Mutating a minibinder against bacterial ribosomal protein uS17

The target is the bacterial small ribosomal subunit protein uS17: MERDDKRGKRRKIIGTVVGNKMQKTIVVEVVNLLKHKKYGKYIKRASFYKTHDENNQAKIGDKVEIIETRPLSKTKTTKLVRIITK

The starting minibinder is: SEYEEVAERLFRKLLREIRRRGMDIRKMSEEELRSALYEVIAEMDGPQDIEILRIAIEMALKEAQQ

Structure prediction before any mutation:
């Protein structure tokens, strides 16, 4: 009961694979546009996630959907949901 | 320029971390170095400016060719 309530809010994230040289782990780049309050213009920033890829199926350049999970390691807190590219 | 100064600081930070992990960029392929750079970047706090990242990565790749 208590576990389900604490883990029910998982957000889906779309990004691009930029690293895949680790066993069952990829690096996913997620680009966000941030609006500068003072000037109203957008700047681009990238967040990078170490993402679990159980079957080593994602390749550099793939567009992927990932989801937040409980920490799988010190720095790996997301997992691969699906590859969007076709 | 201001972007280049920030990117150079990031570039040197990335190379210091790679060396701390026991890697020699002169002995790494471009693909190996890119992978190591992105791994280090993924362990940094917070979002990074894309243009600064691009410039810093280019600096590291050029450094490895010498």

All structures and the effects of all mutations are inferred from computer predictions, not measured.

Problem 1. Binder A42, in helix 2, rests against target V27, F48 and K50. What does A42T do?

Solution. The modelled interface deteriorates, and the binder cannot be placed reliably. Threonine's branched, polar side chain may fit poorly where alanine's methyl group sits.

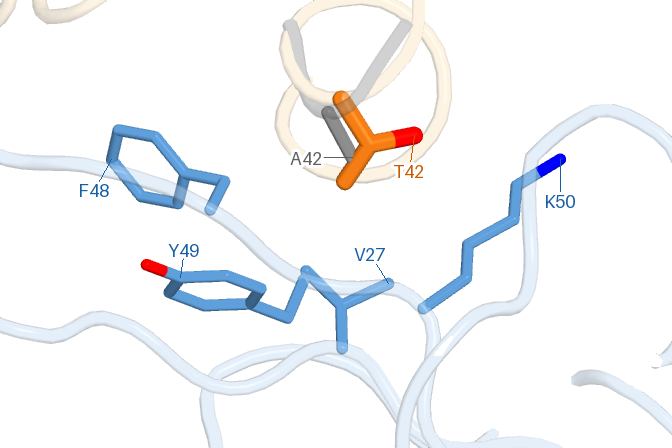
A42T near target V27, F48 and K50, with the old side chain gray, the new one orange and target residues blue. Throughout, dashed lines are the polar contacts of just the one model drawn; the text goes by what most predictions agree on, which may be fewer bonds.

Problem 2. Binder E39, also in helix 2, touches target M22. What follows from E39K?

Solution. The modelled interface deteriorates sharply, leaving the contacts uncertain. A positive charge may be unwelcome near target K50.

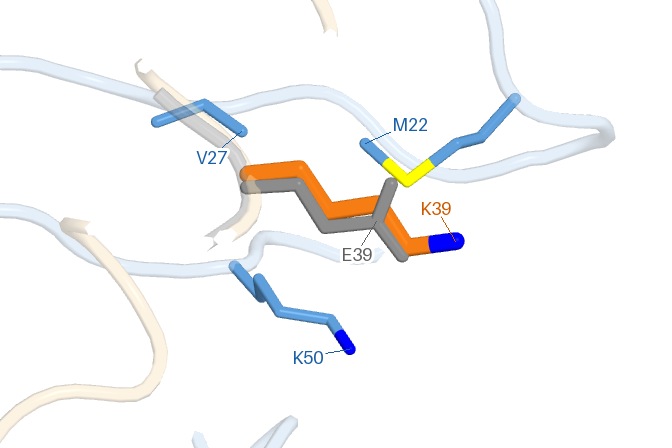
E39K beside target M22, V27 and K50.

Problem 3. Binder I41 in helix 2 meets target F48, and binder P47 in the following loop meets target R45. How do I41A and P47E fare together?

Solution. The pair makes the modelled interface deteriorate, and no dependable arrangement emerges. Lost hydrophobic bulk or a looser loop could be responsible.

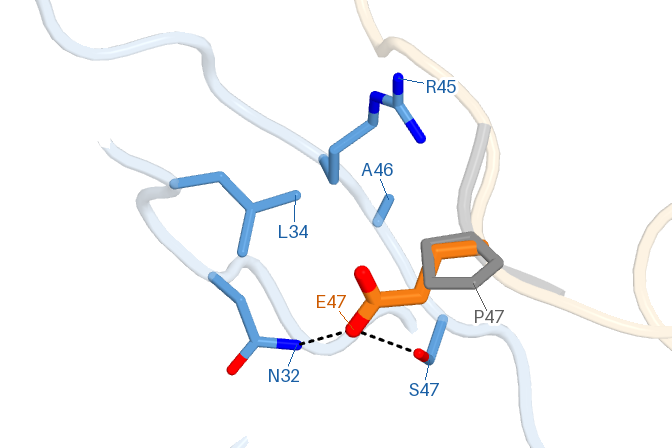
P47E near target R45, A46 and S47.

Problem 4. Binder Y38, in helix 2, lies against target V18 and F48. What happens with Y38V?

Solution. The modelled interface deteriorates. The binder's position is uncertain, but valine is probably too short to cover both hydrophobic partners.

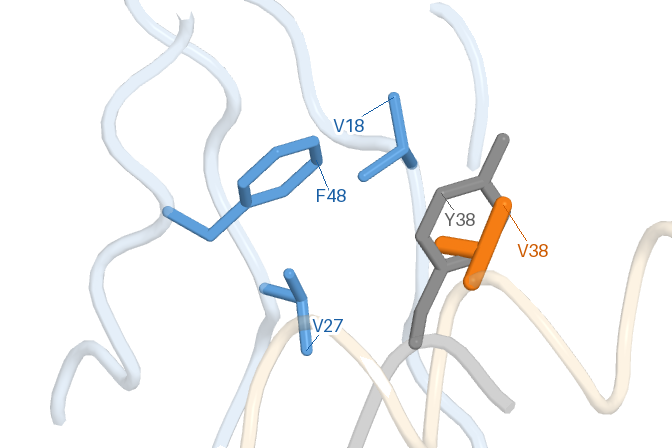
Y38V with target V18, V27 and F48.

Problem 5. Binder S35, in helix 2, touches target K21. What is the effect of S35W?

Solution. A large deterioration of the modelled interface follows, with no trustworthy placement. Tryptophan may be too bulky for this spot.

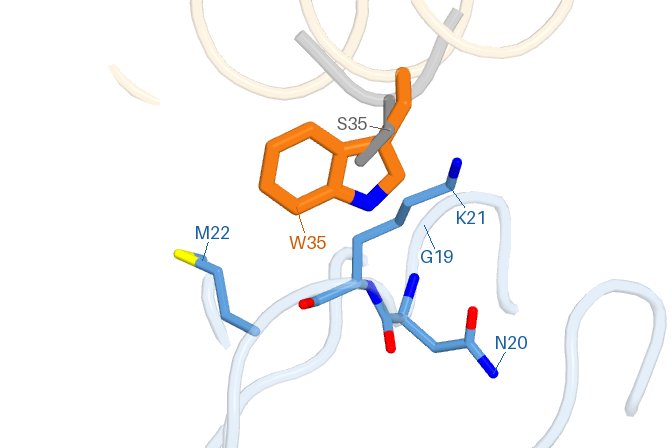
S35W beside target N20, K21 and M22.

Problem 6. E39A shortens the binder side chain that meets target M22. How does the design respond?

Solution. Its modelled interface deteriorates. Alanine still touches target M22, suggesting that glutamate's length or charge adds something beyond simple contact.

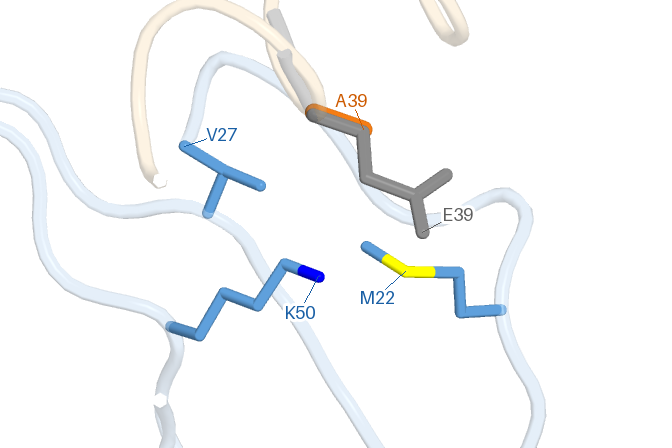
E39A near target M22, V27 and K50.

Problem 7. Binder S35 and P47 contact target K21 and R45, respectively. What comes of combining S35I and P47Q?

Solution. The modelled interface deteriorates. Binder I35 touches target K21 and I60, and binder Q47 hydrogen-bonds with target R45 and S47. However, binder I50 loses contact with target R45 and A46, which may outweigh those gains.

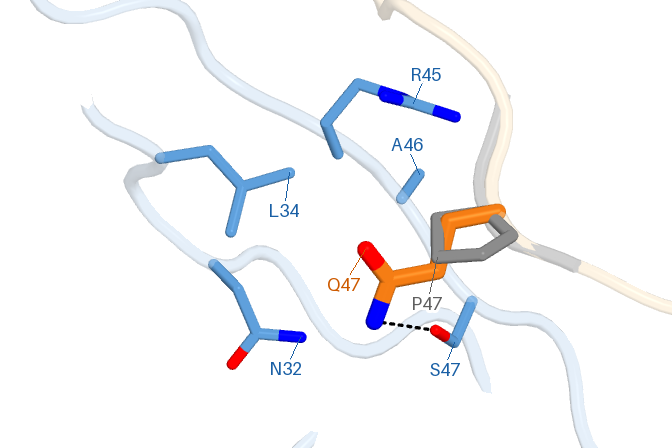
P47Q alongside target R45, A46 and S47.

Problem 8. I41L changes the shape of a binder side chain lying against target F48. What is the result?

Solution. The modelled interface improves, and this variant replaces the starting design as the running best. Leucine also meets target F48, so the contacts alone do not explain the gain. It may fit the ring better or favor the helix more than isoleucine does.

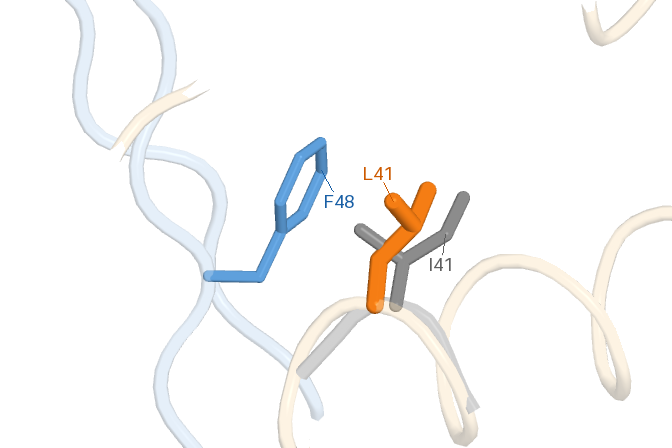
I41L next to target F48.

Problem 9. Binder Q48, in the loop, forms a backbone-to-backbone hydrogen bond with target A46. What does Q48I do?

Solution. The modelled interface is essentially unchanged, and the mutation is not kept. Binder I50 loses contact with target A46, but the hydrogen bond survives, presumably because it needs no particular side chain.

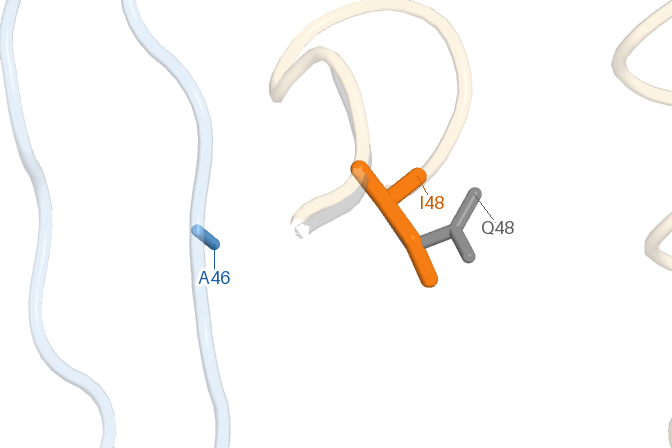
Q48I beside target A46.

Problem 10. Binder L41 contacts target F48, while binder Q48 bonds to the backbone of target A46. How does a step with L41V and Q48W turn out?

Solution. The modelled interface deteriorates greatly. Both new residues touch target F48 and the backbone bond remains, so the contacts offer no clear explanation. Valine's shorter reach or tryptophan's bulk might be at fault.

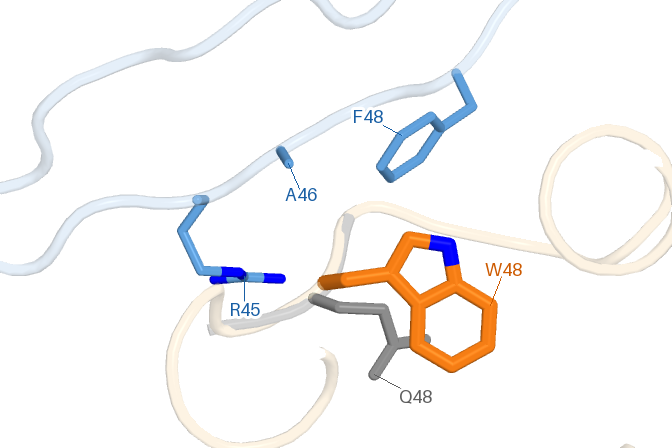
Q48W with target R45, A46 and F48.

Problem 11. In the binder's loop, Q48 bonds to target A46, and D49 only grazes target I43, K44 and R45. What happens with Q48Y and D49Y?

Solution. The modelled interface holds about steady, and neither mutation is kept. Binder Y48 retains the backbone bond, while binder Y49 settles against target I43 and R45. Extra contact need not bring a net gain.

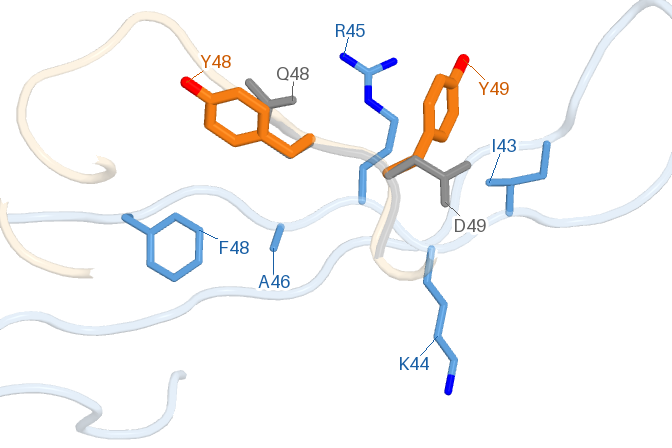
Q48Y and D49Y near target I43, R45 and A46.

Problem 12. Binder E43, in helix 2, touches target K50 and T75 and forms a salt bridge with that lysine. What follows from E43D?

Solution. Little changes in the modelled interface, so the running best stands. Aspartate keeps the salt bridge and the contact with target T75, suggesting that charge matters more than length here.

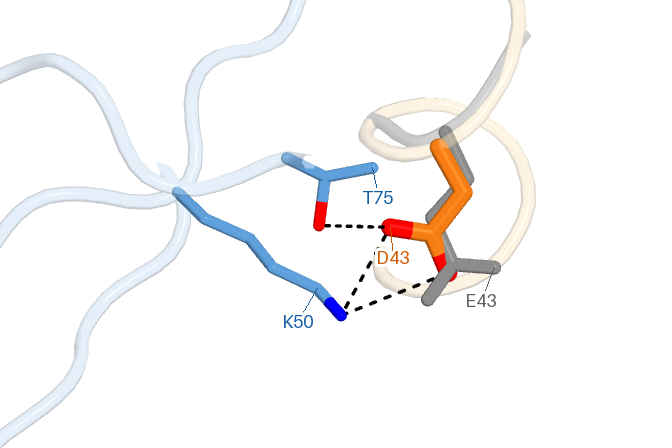
E43D with target K50 and T75.

Problem 13. Binder S35 touches target K21, and binder Q48 bonds to target A46. How do S35N and Q48F fare?

Solution. The modelled interface improves, and both mutations join I41L in the running best. Alongside the old contacts, binder N35 hydrogen-bonds to the backbone of target N20, and binder F48 meets the target's own F48. Either addition could account for the gain.

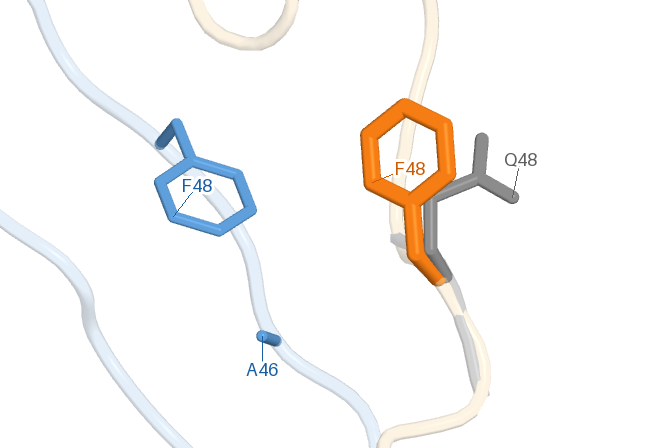
Q48F beside target A46 and F48.

Problem 14. Binder E39 touches target M22. Binder I50, in helix 3, lies against target V31, K44, R45 and A46 and shares a backbone hydrogen bond with that K44. What do E39D and I50S do?

Solution. Together they make the modelled interface deteriorate severely, with no reliable placement. Serine probably gives up hydrophobic packing, although the shorter acid may contribute too.

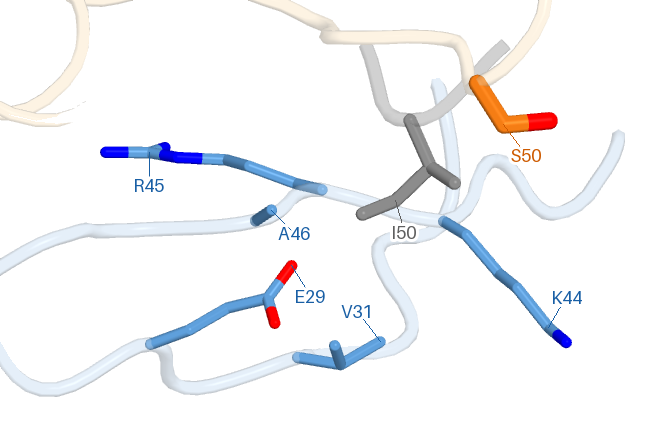
I50S near target V31, K44, R45 and A46.

Problem 15. Binder E39 meets target M22, and binder A42 now meets target V27 and F48. What is the effect of E39A with A42M?

Solution. The modelled interface deteriorates steeply, and the new contacts are unclear. E39A is unfavorable alone in step 6, and methionine may add crowding.

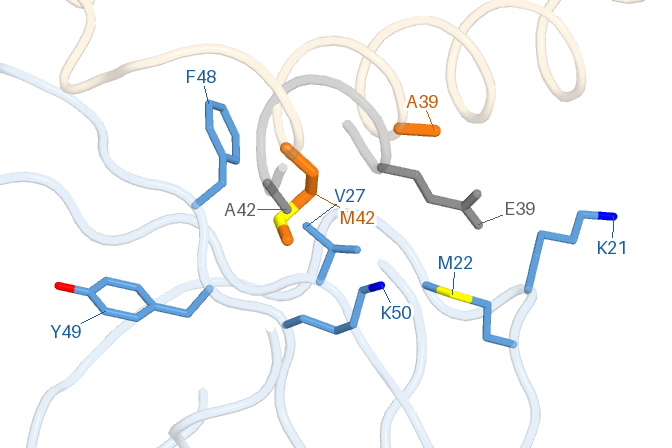
A42M and E39A with target M22, V27 and F48.

Problem 16. Binder P47 rests on target R45, while binder D49 brushes target I43, K44 and R45. What comes of P47V and D49L?

Solution. This step brings a large deterioration of the modelled interface and leaves the arrangement in doubt. Proline may hold the loop in shape, but its role is not isolated here.

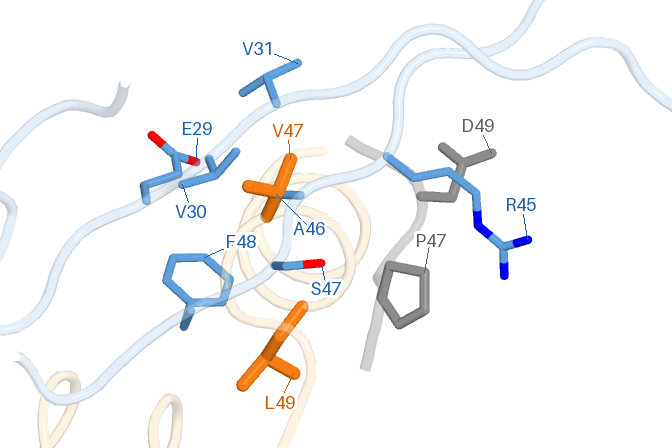
P47V and D49L, superimposed on the earlier design's pose, near target V31, R45 and A46.

Problem 17. Binder L41 contacts target F48, and binder I50 contacts target V31 and K44 through A46. How does the design respond to L41K and I50S?

Solution. Its modelled interface deteriorates drastically, and the binder has no well-defined position. Both mutations put polar groups at hydrophobic contacts, so either could be costly.

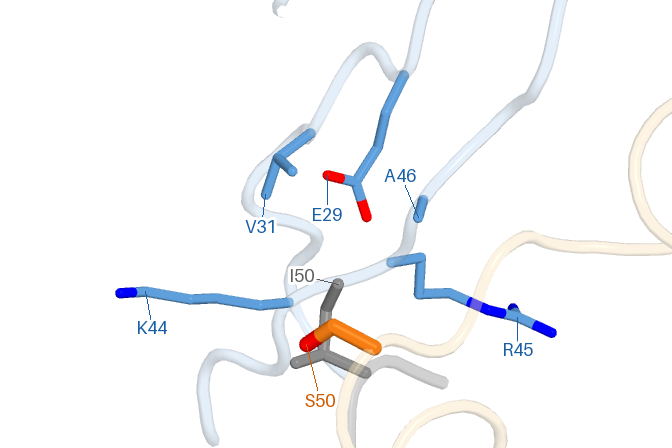
I50S, superimposed on the earlier design's pose, near target V31, K44 and A46.

Problem 18. Binder E43 forms a salt bridge with target K50, and binder D49 skims target I43, K44 and R45. What happens with E43Y and D49W?

Solution. The modelled interface deteriorates sharply, without a dependable structure to inspect. Losing the salt bridge is a plausible cause, though tryptophan may also interfere.

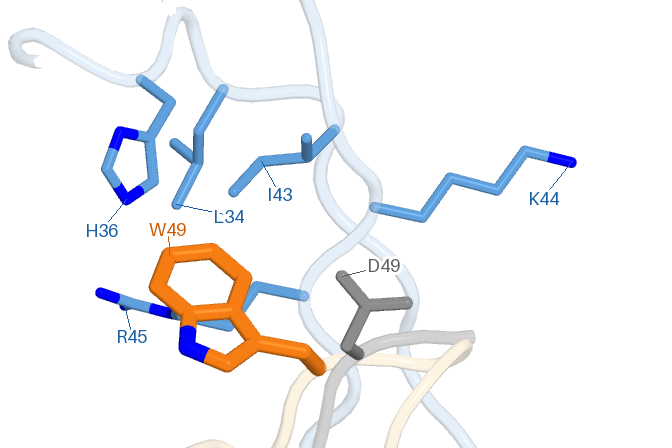
D49W beside target I43, K44 and R45.

Problem 19. Binder I50 lies across target V31, K44, R45 and A46. What does I50L do?

Solution. The modelled interface comes out about the same, and the running best keeps isoleucine. Leucine retains only the packing and backbone bond with target K44. The contacts do not explain why this costs so little.

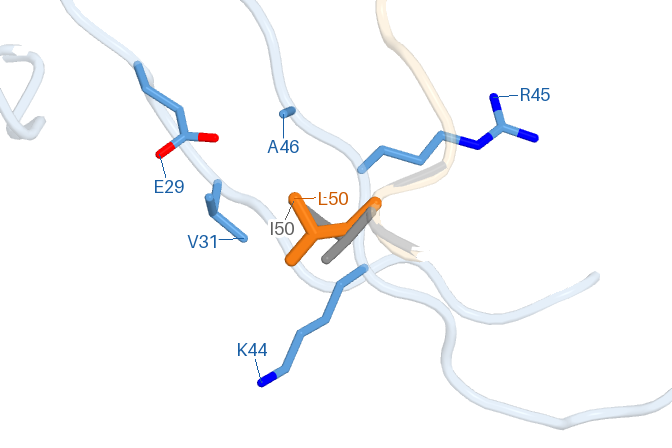
I50L with target V31, K44, R45 and A46.

The best design overall carries S35N, I41L and Q48F, and its confidently modelled interface improves greatly on the start: SEYEEVAERLFRKLLREIRRRGMDIRKMSEEELRNALYEVLAEMDGPFDIEILRIAIEMALKEAQQ

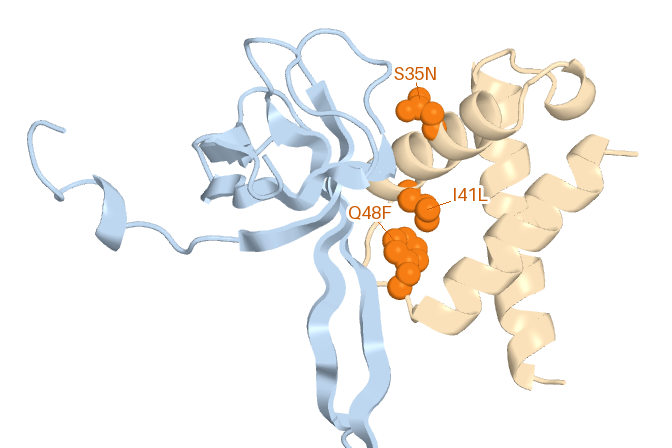
The final complex, with the target pale blue, the binder pale orange and side chains that differ from the start shown as orange spheres.

The predictions favor a binder that covers the hydrophobic face of the target's strands around V18, V27 and F48. On the binder, this means an aromatic Y38, leucine at 41 and a small A42, with F48 and L53 also meeting the target's F48 ring. Binder positions 48 and 50 make backbone hydrogen bonds to target A46 and K44. The former accepts several side chains, while isoleucine and leucine serve about equally at the latter.

Around this core, the predictions favor glutamate at binder 39 and an acid at binder 43 to pair with target K50. Binder N35 reaches the backbone of target N20, though its benefit is seen only together with Q48F. The predictions argue against tryptophan at binder 35, valine at 38, lysine or alanine at 39 and a larger residue at 42. Replacing binder P47, shrinking or charging L41, and putting serine at 50 also look unfavorable, although that evidence comes only from paired mutations.